The target is the UPF0231 protein PMI2039 from Proteus mirabilis.

Target sequence: MDYEFQRDLTGGILARFSMDHEAIGYWLNDEIQGDISLIDQILTEMDEVKGSEKQWQLIGKEYSLSIDDEEIMVRANTLHFETDDLEEGMSYYDNESIAFCGLDDFATMLQKYRLFILENRRS

Starting binder sequence: SLKEAIKEEYLEIAREYVKELREAKKQGDKEERKALKKIYRVASDFLKAMRGDKKIQDKFLKRLFKLVQ

Modelled complex:
């Protein structure tokens, strides 16, 4: 999993992820948006889930994060199998609607994202 | 075609996971979420394998949604 972070012209943060992990970048950009408190909460929840039977999730507006002791999953909220309208469901789904990542790699990414935010905050 | 054959292989795997989901729904939310994750994973793997081919991705998802119903 390869990724990079940059500031845009407005000072906002943009994350870009390599092929197969695009959904994680969209989740960071749309749901997290550099919120340090939320990042720290997620890292704490990951530590509590690791090596346990616990599960944790964060349901966002457009993307949801799910964590268990094996991995994380980021999924577009429109990708769910409980819909009664197959045609509506089909229009929102592609290879960029879902991504999986190991716990250690995801935590490392979040720590680097956190560092980027703090080092470049309004400078 | 090769892509259609791959699609049918993934749908066969999905059928087994749907059976697991139906049993997991009887056991509780935790088991249901674990079973659903397997279905999401097979969907993710197929969508990645068929990157750039929206038509076959849509065919697969349509069949998969029907299986889960």
């Amino acid at each position: 999993m390869d990724y990079e972070f940059q500031r845009d012209l407005t000072g906002g943060i943009l994350a870009r992820f390599s092929m197969d992990h695009e959904a994680i970048g969209y989740w960071l950009n749309d749901e997290i948006q550099g919120d340090i408190s939320l990042i720290d909460q997620i890292l704490t929840e990951m530590d509590e889930v690791k090596g346990s039977e616990k599960q944790w999730q964060l349901i966002g507006k457009e993307y949801s994060l799910s964590i268990d002791d094996e991995e994380i999953m980021v999924r577009a909220n429109t990708l769910h199998f409980e819909t009664d309208d197959l045609e509506e469901g089909m229009s929102y789904y592609d290879n960029e609607s879902i991504a999986f990542c190991g716990l250690d790699d995801f935590a490392t990414m979040l720590q680097k994202y956190r560092l980027f935010i703090l080092e470049n905050r309004r400078s | 075609s090769l892509k259609e054959a791959i699609k049918e292989e993934y749908l066969e795997i999905a059928r087994e996971y749907v059976k697991e989901l139906r049993e997991a729904k009887k056991q509780g939310d935790k088991e249901e979420r674990k079973a659903l994750k397997k279905i999401y994973r097979v969907a993710s793997d197929f969508l990645k394998a068929m990157r750039g081919d929206k038509k076959i991705q849509d065919k697969f998802l349509k069949r998969l949604f029907k299986l889960v119903q």

All structures and binding outcomes described here are computed predictions rather than measurements.

The first trial changes the binder from D to E at position 58, K to R at 59 and F to Y at 65. Predicted binding is essentially unchanged, so the starting design remains the current lead. The pose shifts, and Y65 loses the packing that phenylalanine had against target L79, F81 and Y93. Neither E58 nor R59 finds a lasting partner.

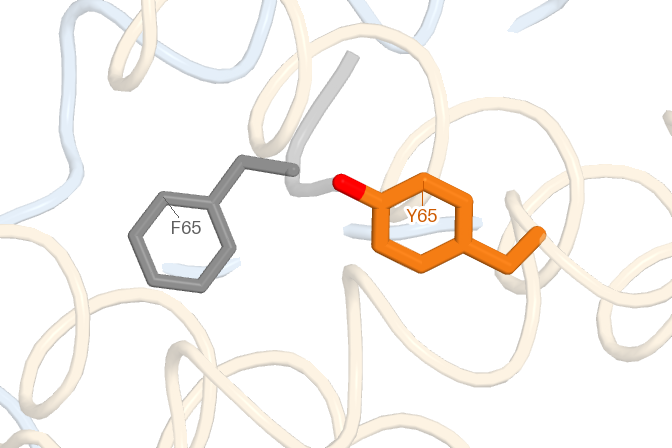
F to Y at position 65, with the old binder overlaid on the new pose; old side chains are gray, new ones orange and target residues blue, though none is near enough to appear here. Each close-up shows one of several predicted models, with close polar atoms joined by dashes; the description keeps to bonds found in a majority of the models.

Trial 2 combines S to A at position 44, F to Y at 65 and Q to N at 69. It ranks slightly better and becomes the current lead. Alanine keeps serine's contacts with target I98 and F100 and may suit these nonpolar neighbours better. Y65 now lies against target F81, T83 and M90, while N69 retains the hydrogen bond to the backbone of F81 but not T83. The gain cannot be assigned to any one substitution.

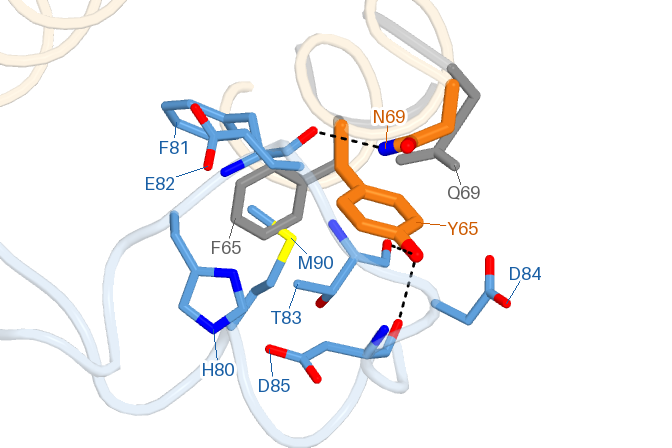
F to Y at position 65 and Q to N at 69, beside target F81, T83 and M90.

Trial 3 introduces I to M at position 39, L to Y at 47 and D to M at 58. Predicted binding is greatly reduced. In the current lead, I39 touches target F81 and L47 meets target D94 and N95. A bulky tyrosine may fit poorly there, but the new complex is too uncertain to show this.

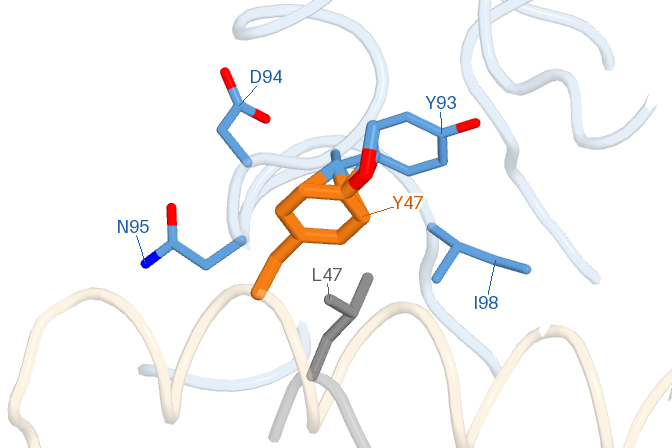
L to Y at position 47, beside target Y93, D94, N95 and I98.

Trial 4 makes L to N at position 2, E to K at 32 and Q to R at 57. Predicted binding is improved, and all three are carried forward. K32 has no stable contact yet, but the substitution removes a negative charge beside target E82. R57 forms a salt bridge with target E96, where glutamine only grazed D94 and N95. Both plausibly suit this acidic surface, even though binder L47 loses its packing. N2 stays clear of the target.

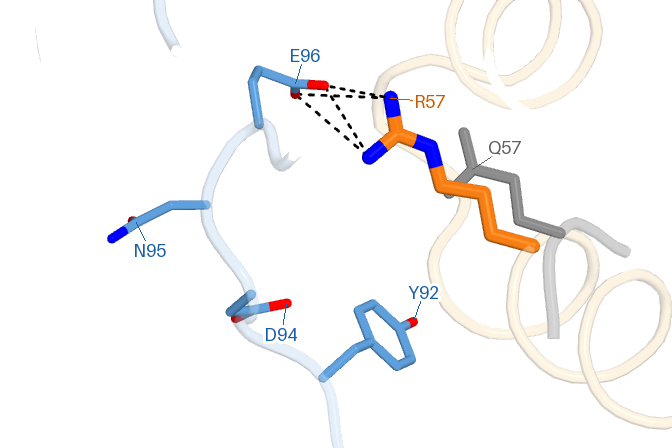
Q to R at position 57, beside target Y92, D94, N95 and E96.

In trial 5, E to A at position 9, A to G at 14 and D to E at 58 are expected to hurt severely. The binder can no longer be placed reliably. D58 had hydrogen-bonded to target Y92, while the other two positions made no lasting contact. Glycine may weaken the binder's first helix, an effect the contacts cannot reveal.

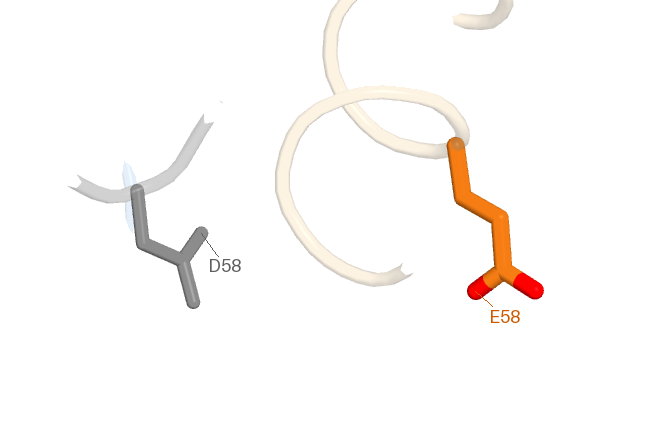
D to E at position 58, with the old binder overlaid on the new pose.

Trial 6 tests K to S at position 48, D to A at 58 and Y to K at 65. The predicted effect is strongly negative, with no dependable pose. Serine cannot reproduce the salt bridge from K48 to target D20, and lysine lacks the ring that Y65 laid against target F81, T83, L86 and G89. Either loss could contribute.

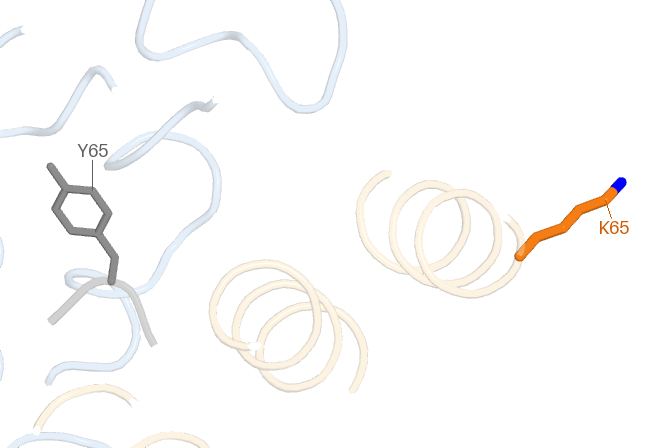
Y to K at position 65, with the old binder overlaid on the new pose.

With R to S at position 33, K to Q at 34 and V to M at 68, trial 7 ranks far worse. No convincing complex emerges, which the old contacts hardly explain: R33 and K34 only brushed the target around Q55, and V68 rested on target F81. Losing positive charge opposite an acidic target is one possible cause.

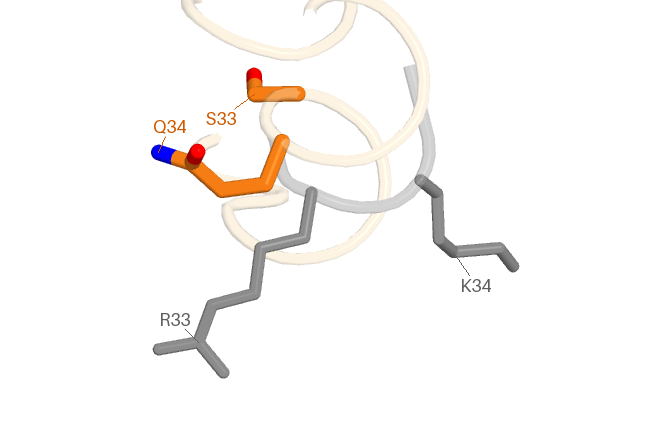
R to S at position 33 and K to Q at 34, with the old binder overlaid on the new pose.

Trial 8 brings D to A at position 58, Y to R at 65 and N to Q at 69, which are predicted to destabilize the complex greatly. R65 still reaches target F81, but the packing on T83, L86 and G89 is gone. The binder shifts, and its Y40 loses contact with target H80 and the hydrogen bond to F81, suggesting that the disturbance spreads to the second helix.

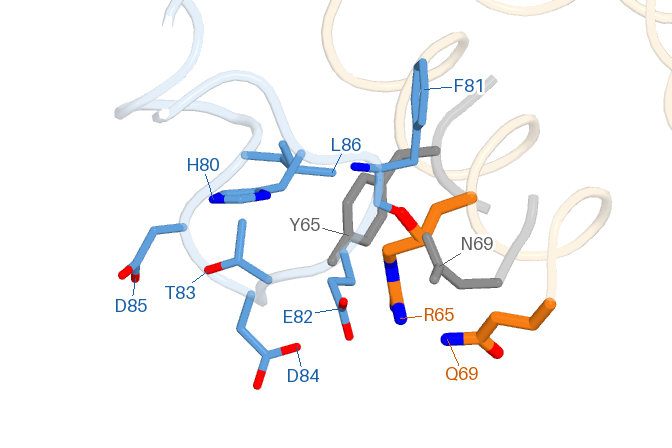
Y to R at position 65 and N to Q at 69, beside target H80 through L86.

Trial 9 makes R to T at position 33, A to I at 44 and Y to L at 65. Predicted binding is sharply reduced, and the pose is unresolved. Branched isoleucine may crowd target I98 and F100, where both serine and alanine fit. Leucine also cannot supply tyrosine's hydrogen bonds to the target backbone at D85 and L86.

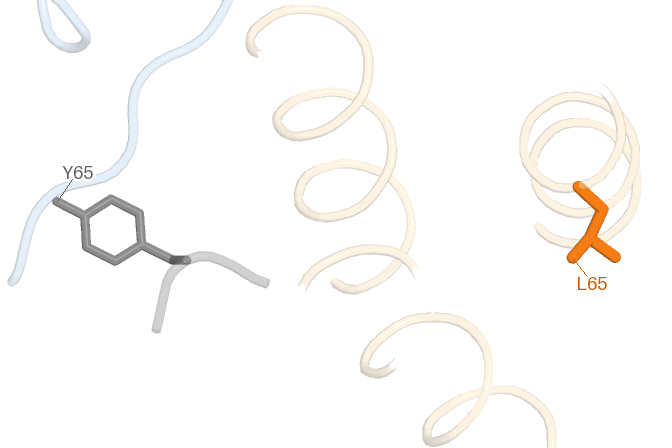
Y to L at position 65, with the old binder overlaid on the new pose.

In trial 10, Y to L at position 40, R to L at 51 and K to H at 54 have a large negative predicted effect. No reliable placement remains. Y40 had nestled among target M73, R75, L79, H80, F81 and I98, while R51 paired with target E22 and E96, and K54 with target D94. Aromatic packing and charge pairing probably suffer together.

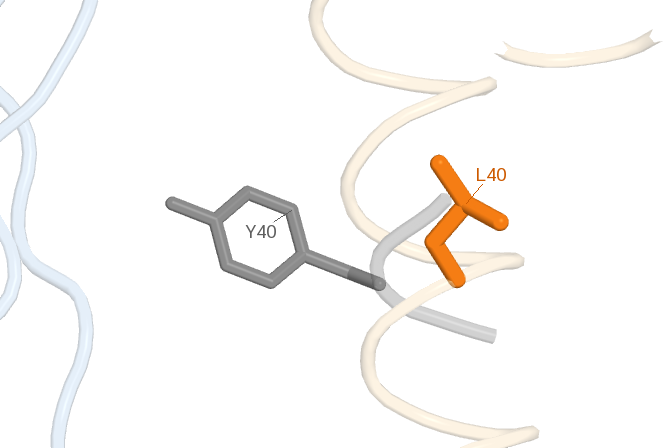
Y to L at position 40, with the old binder overlaid on the new pose.

Trial 11 combines Y to T at position 40, A to D at 44 and L to I at 61. It ranks far worse and yields no trustworthy pose. Threonine is probably too short to fill the tyrosine's site, and aspartate would put a charge against nonpolar target I98 and F100. Isoleucine may also alter the fit that L61 had with target L79 and Y92.

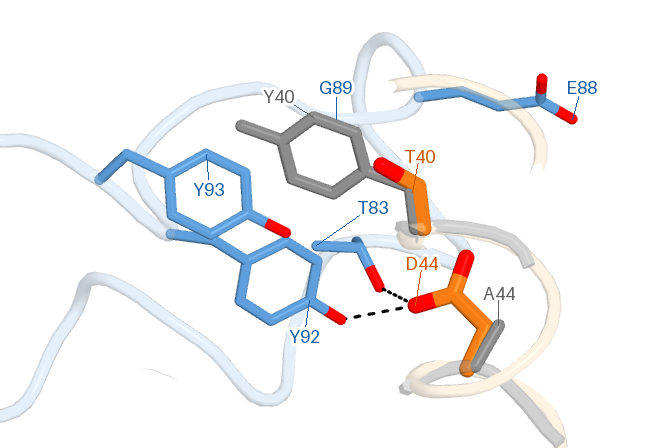
Y to T at position 40 and A to D at 44, with the old binder overlaid on the new pose near target T83, E88, Y92 and Y93.

Trial 12 introduces Y to Q at position 40, K to Y at 48 and D to I at 58. The set is expected to hurt greatly, and the binding geometry becomes uncertain. Glutamine lacks the broad ring of Y40, and tyrosine at 48 offers no charge to target D20, so both are plausible causes.

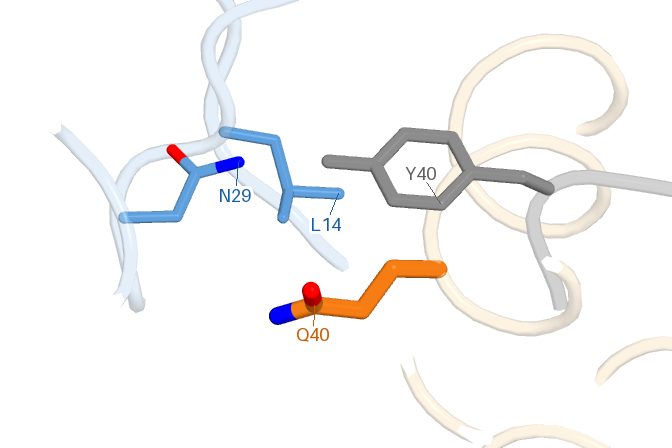
Y to Q at position 40, with the old binder overlaid on the new pose near target L14 and N29.

For trial 13, the substitutions are K to N at position 48, R to N at 51 and D to W at 58. Predicted binding is much reduced, without a credible pose. Short, neutral asparagines cannot replace the salt bridges to target D20, E22 and E96, and tryptophan may be too large beside target Y92.

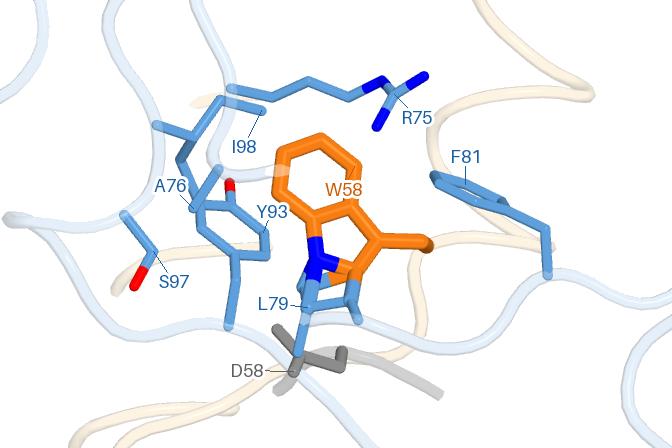
D to W at position 58, with the old binder overlaid on the new pose near target R75, L79, F81 and Y93.

Trial 14 tests R to L at position 51, K to M at 54 and K to Y at 66. These are predicted to destabilize the complex severely, leaving its arrangement undefined. K66 scarcely reached target L86, so the likelier cost is the loss of salt bridges from R51 and K54 to target E22, E96 and D94.

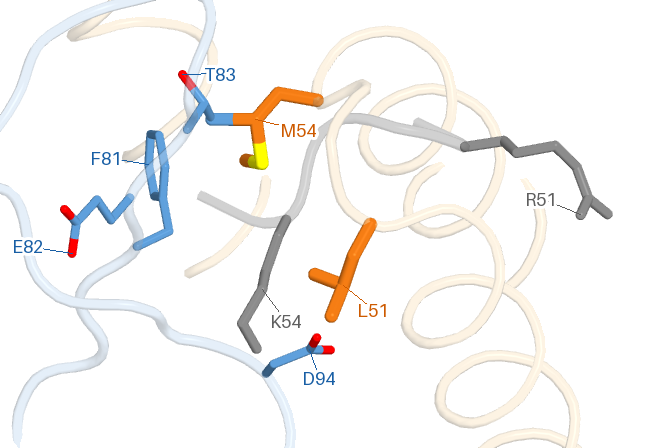
R to L at position 51 and K to M at 54, with the old binder overlaid on the new pose near target F81, E82, T83 and D94.

Trial 15 makes Y to R at position 17, E to A at 31, D to E at 58 and K to R at 59. The design ranks better and becomes the current lead. None of the new side chains holds a target contact, and the bond from D58 to target Y92 disappears, so it seems dispensable. Binder K34, however, gains salt bridges to target D68 and D69. The more positive net charge may help, though no substitution is isolated.

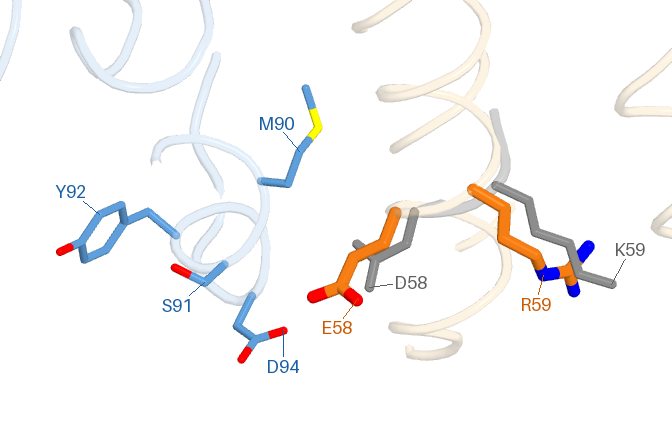
D to E at position 58 and K to R at 59, beside target M90, S91, Y92 and D94.

Trial 16 combines R to S at position 33, K to Q at 34, Y to S at 40 and Y to M at 65. The predicted effect is strongly negative. Of the tyrosine's target partners, S40 keeps only M73, and Q34 trades salt bridges with target D68, D69 and E70 for a hydrogen bond to D68. M65 still touches target F81 and S33 bonds to target Q55, apparently without making up the loss.

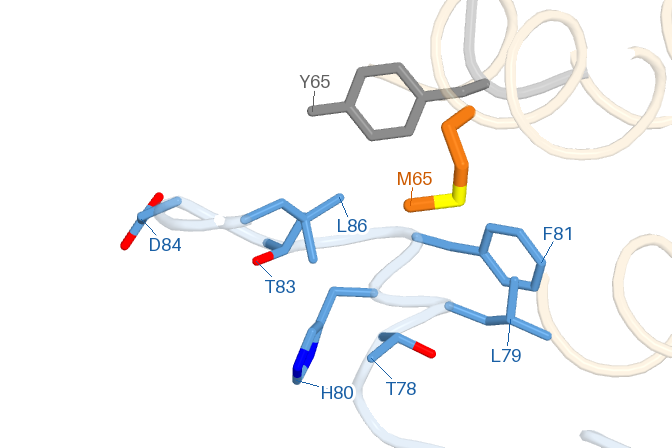
Y to M at position 65, beside target L79, H80, F81 and L86.

In trial 17, K to R at position 37, I to F at 39, R to V at 41 and E to H at 58 greatly reduce predicted binding. R37 preserves lysine's salt bridges, and F39 and H58 settle against target F81 and M90, respectively. V41, however, loses the salt bridge to target E71, and binder K34 lets go of target D68. The added packing may not offset these lost charge pairs.

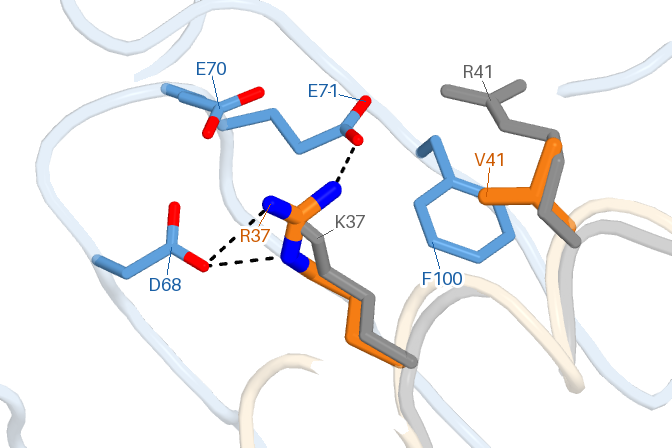
K to R at position 37 and R to V at 41, beside target D68, E70, E71 and F100.

Trial 18 brings R to F at position 33, L to R at 36, R to W at 41 and K to F at 48. It ranks far worse. R36 gains a salt bridge with target E82, but W41 forfeits the one with target E71. Aromatic rings now face target D68, E71 and D20, carboxylates that presumably prefer positive partners or water.

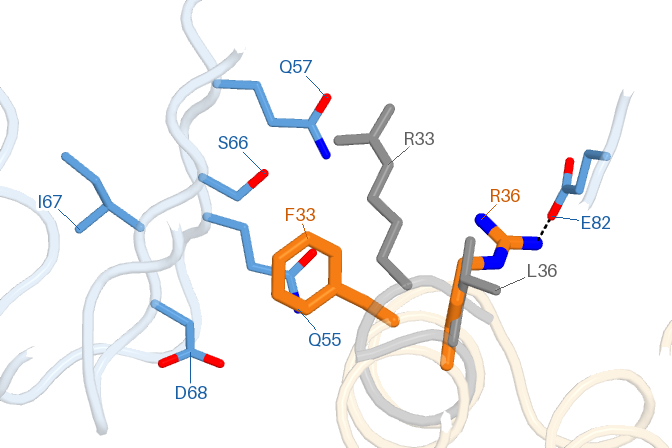
R to F at position 33 and L to R at 36, beside target Q55, D68 and E82.

Trial 19 makes E to K at position 58, V to M at 68 and N to Q at 69. Predicted binding is slightly reduced, so the current lead stands. M68 keeps valine's contact with target F81, but Q69 loses the hydrogen bond to that residue's backbone, which may contribute. K58 only skims target M90, suggesting that extra positive charge is not sufficient in itself.

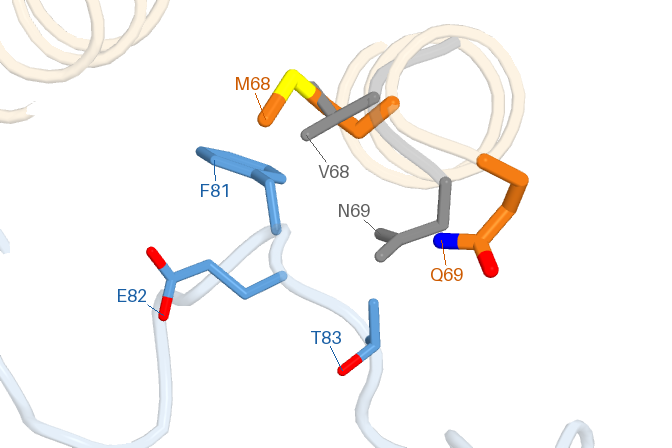
N to Q at position 69 and V to M at 68, beside target F81, E82 and T83.

The best design overall is that of trial 15, which also carries the substitutions of trials 2 and 4. It ranks far better than the start, and its interface is predicted with confidence.

Final binder sequence: SNKEAIKEEYLEIARERVKELREAKKQGDKAKRKALKKIYRVAADFLKAMRGDKKIRERFLKRLYKLVN

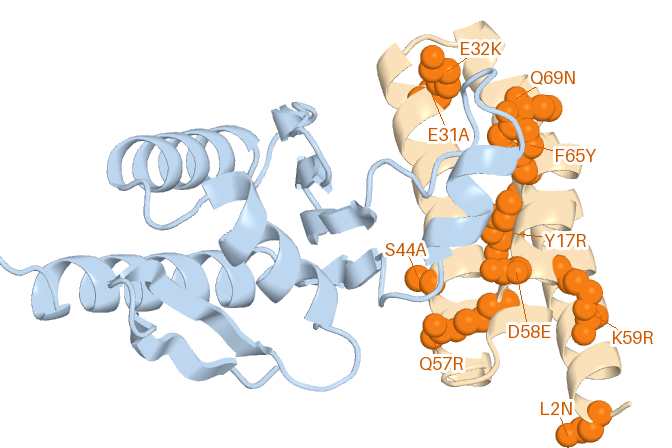
The final complex, with the target pale blue, the binder pale orange and side chains that differ from the start as orange spheres.

The predictions favor a binder with a nonpolar centre flanked by positive charge. At the centre, they favor tyrosine at position 40, spanning target M73, R75, L79 to F81 and I98, and an aromatic residue at 65, where tyrosine also bonds to the target backbone. Binder L61, L64 and V68 complete the packing around target L79, F81 and Y93, while a small residue at 44 fits against target I98 and F100.

Around this centre, they favor lysine or arginine: binder K34, K37 and R41 facing target D68 to E71, K32 facing target E82, K48 and R51 near target D20 and E22, and K54 and R57 at target D94 and E96. Because substitutions always come in groups, these preferences are inferences. The predicted pattern argues against removing either central aromatic ring, placing bulk or charge at position 44, putting glycine in the first helix, or exchanging the basic interface residues for neutral ones.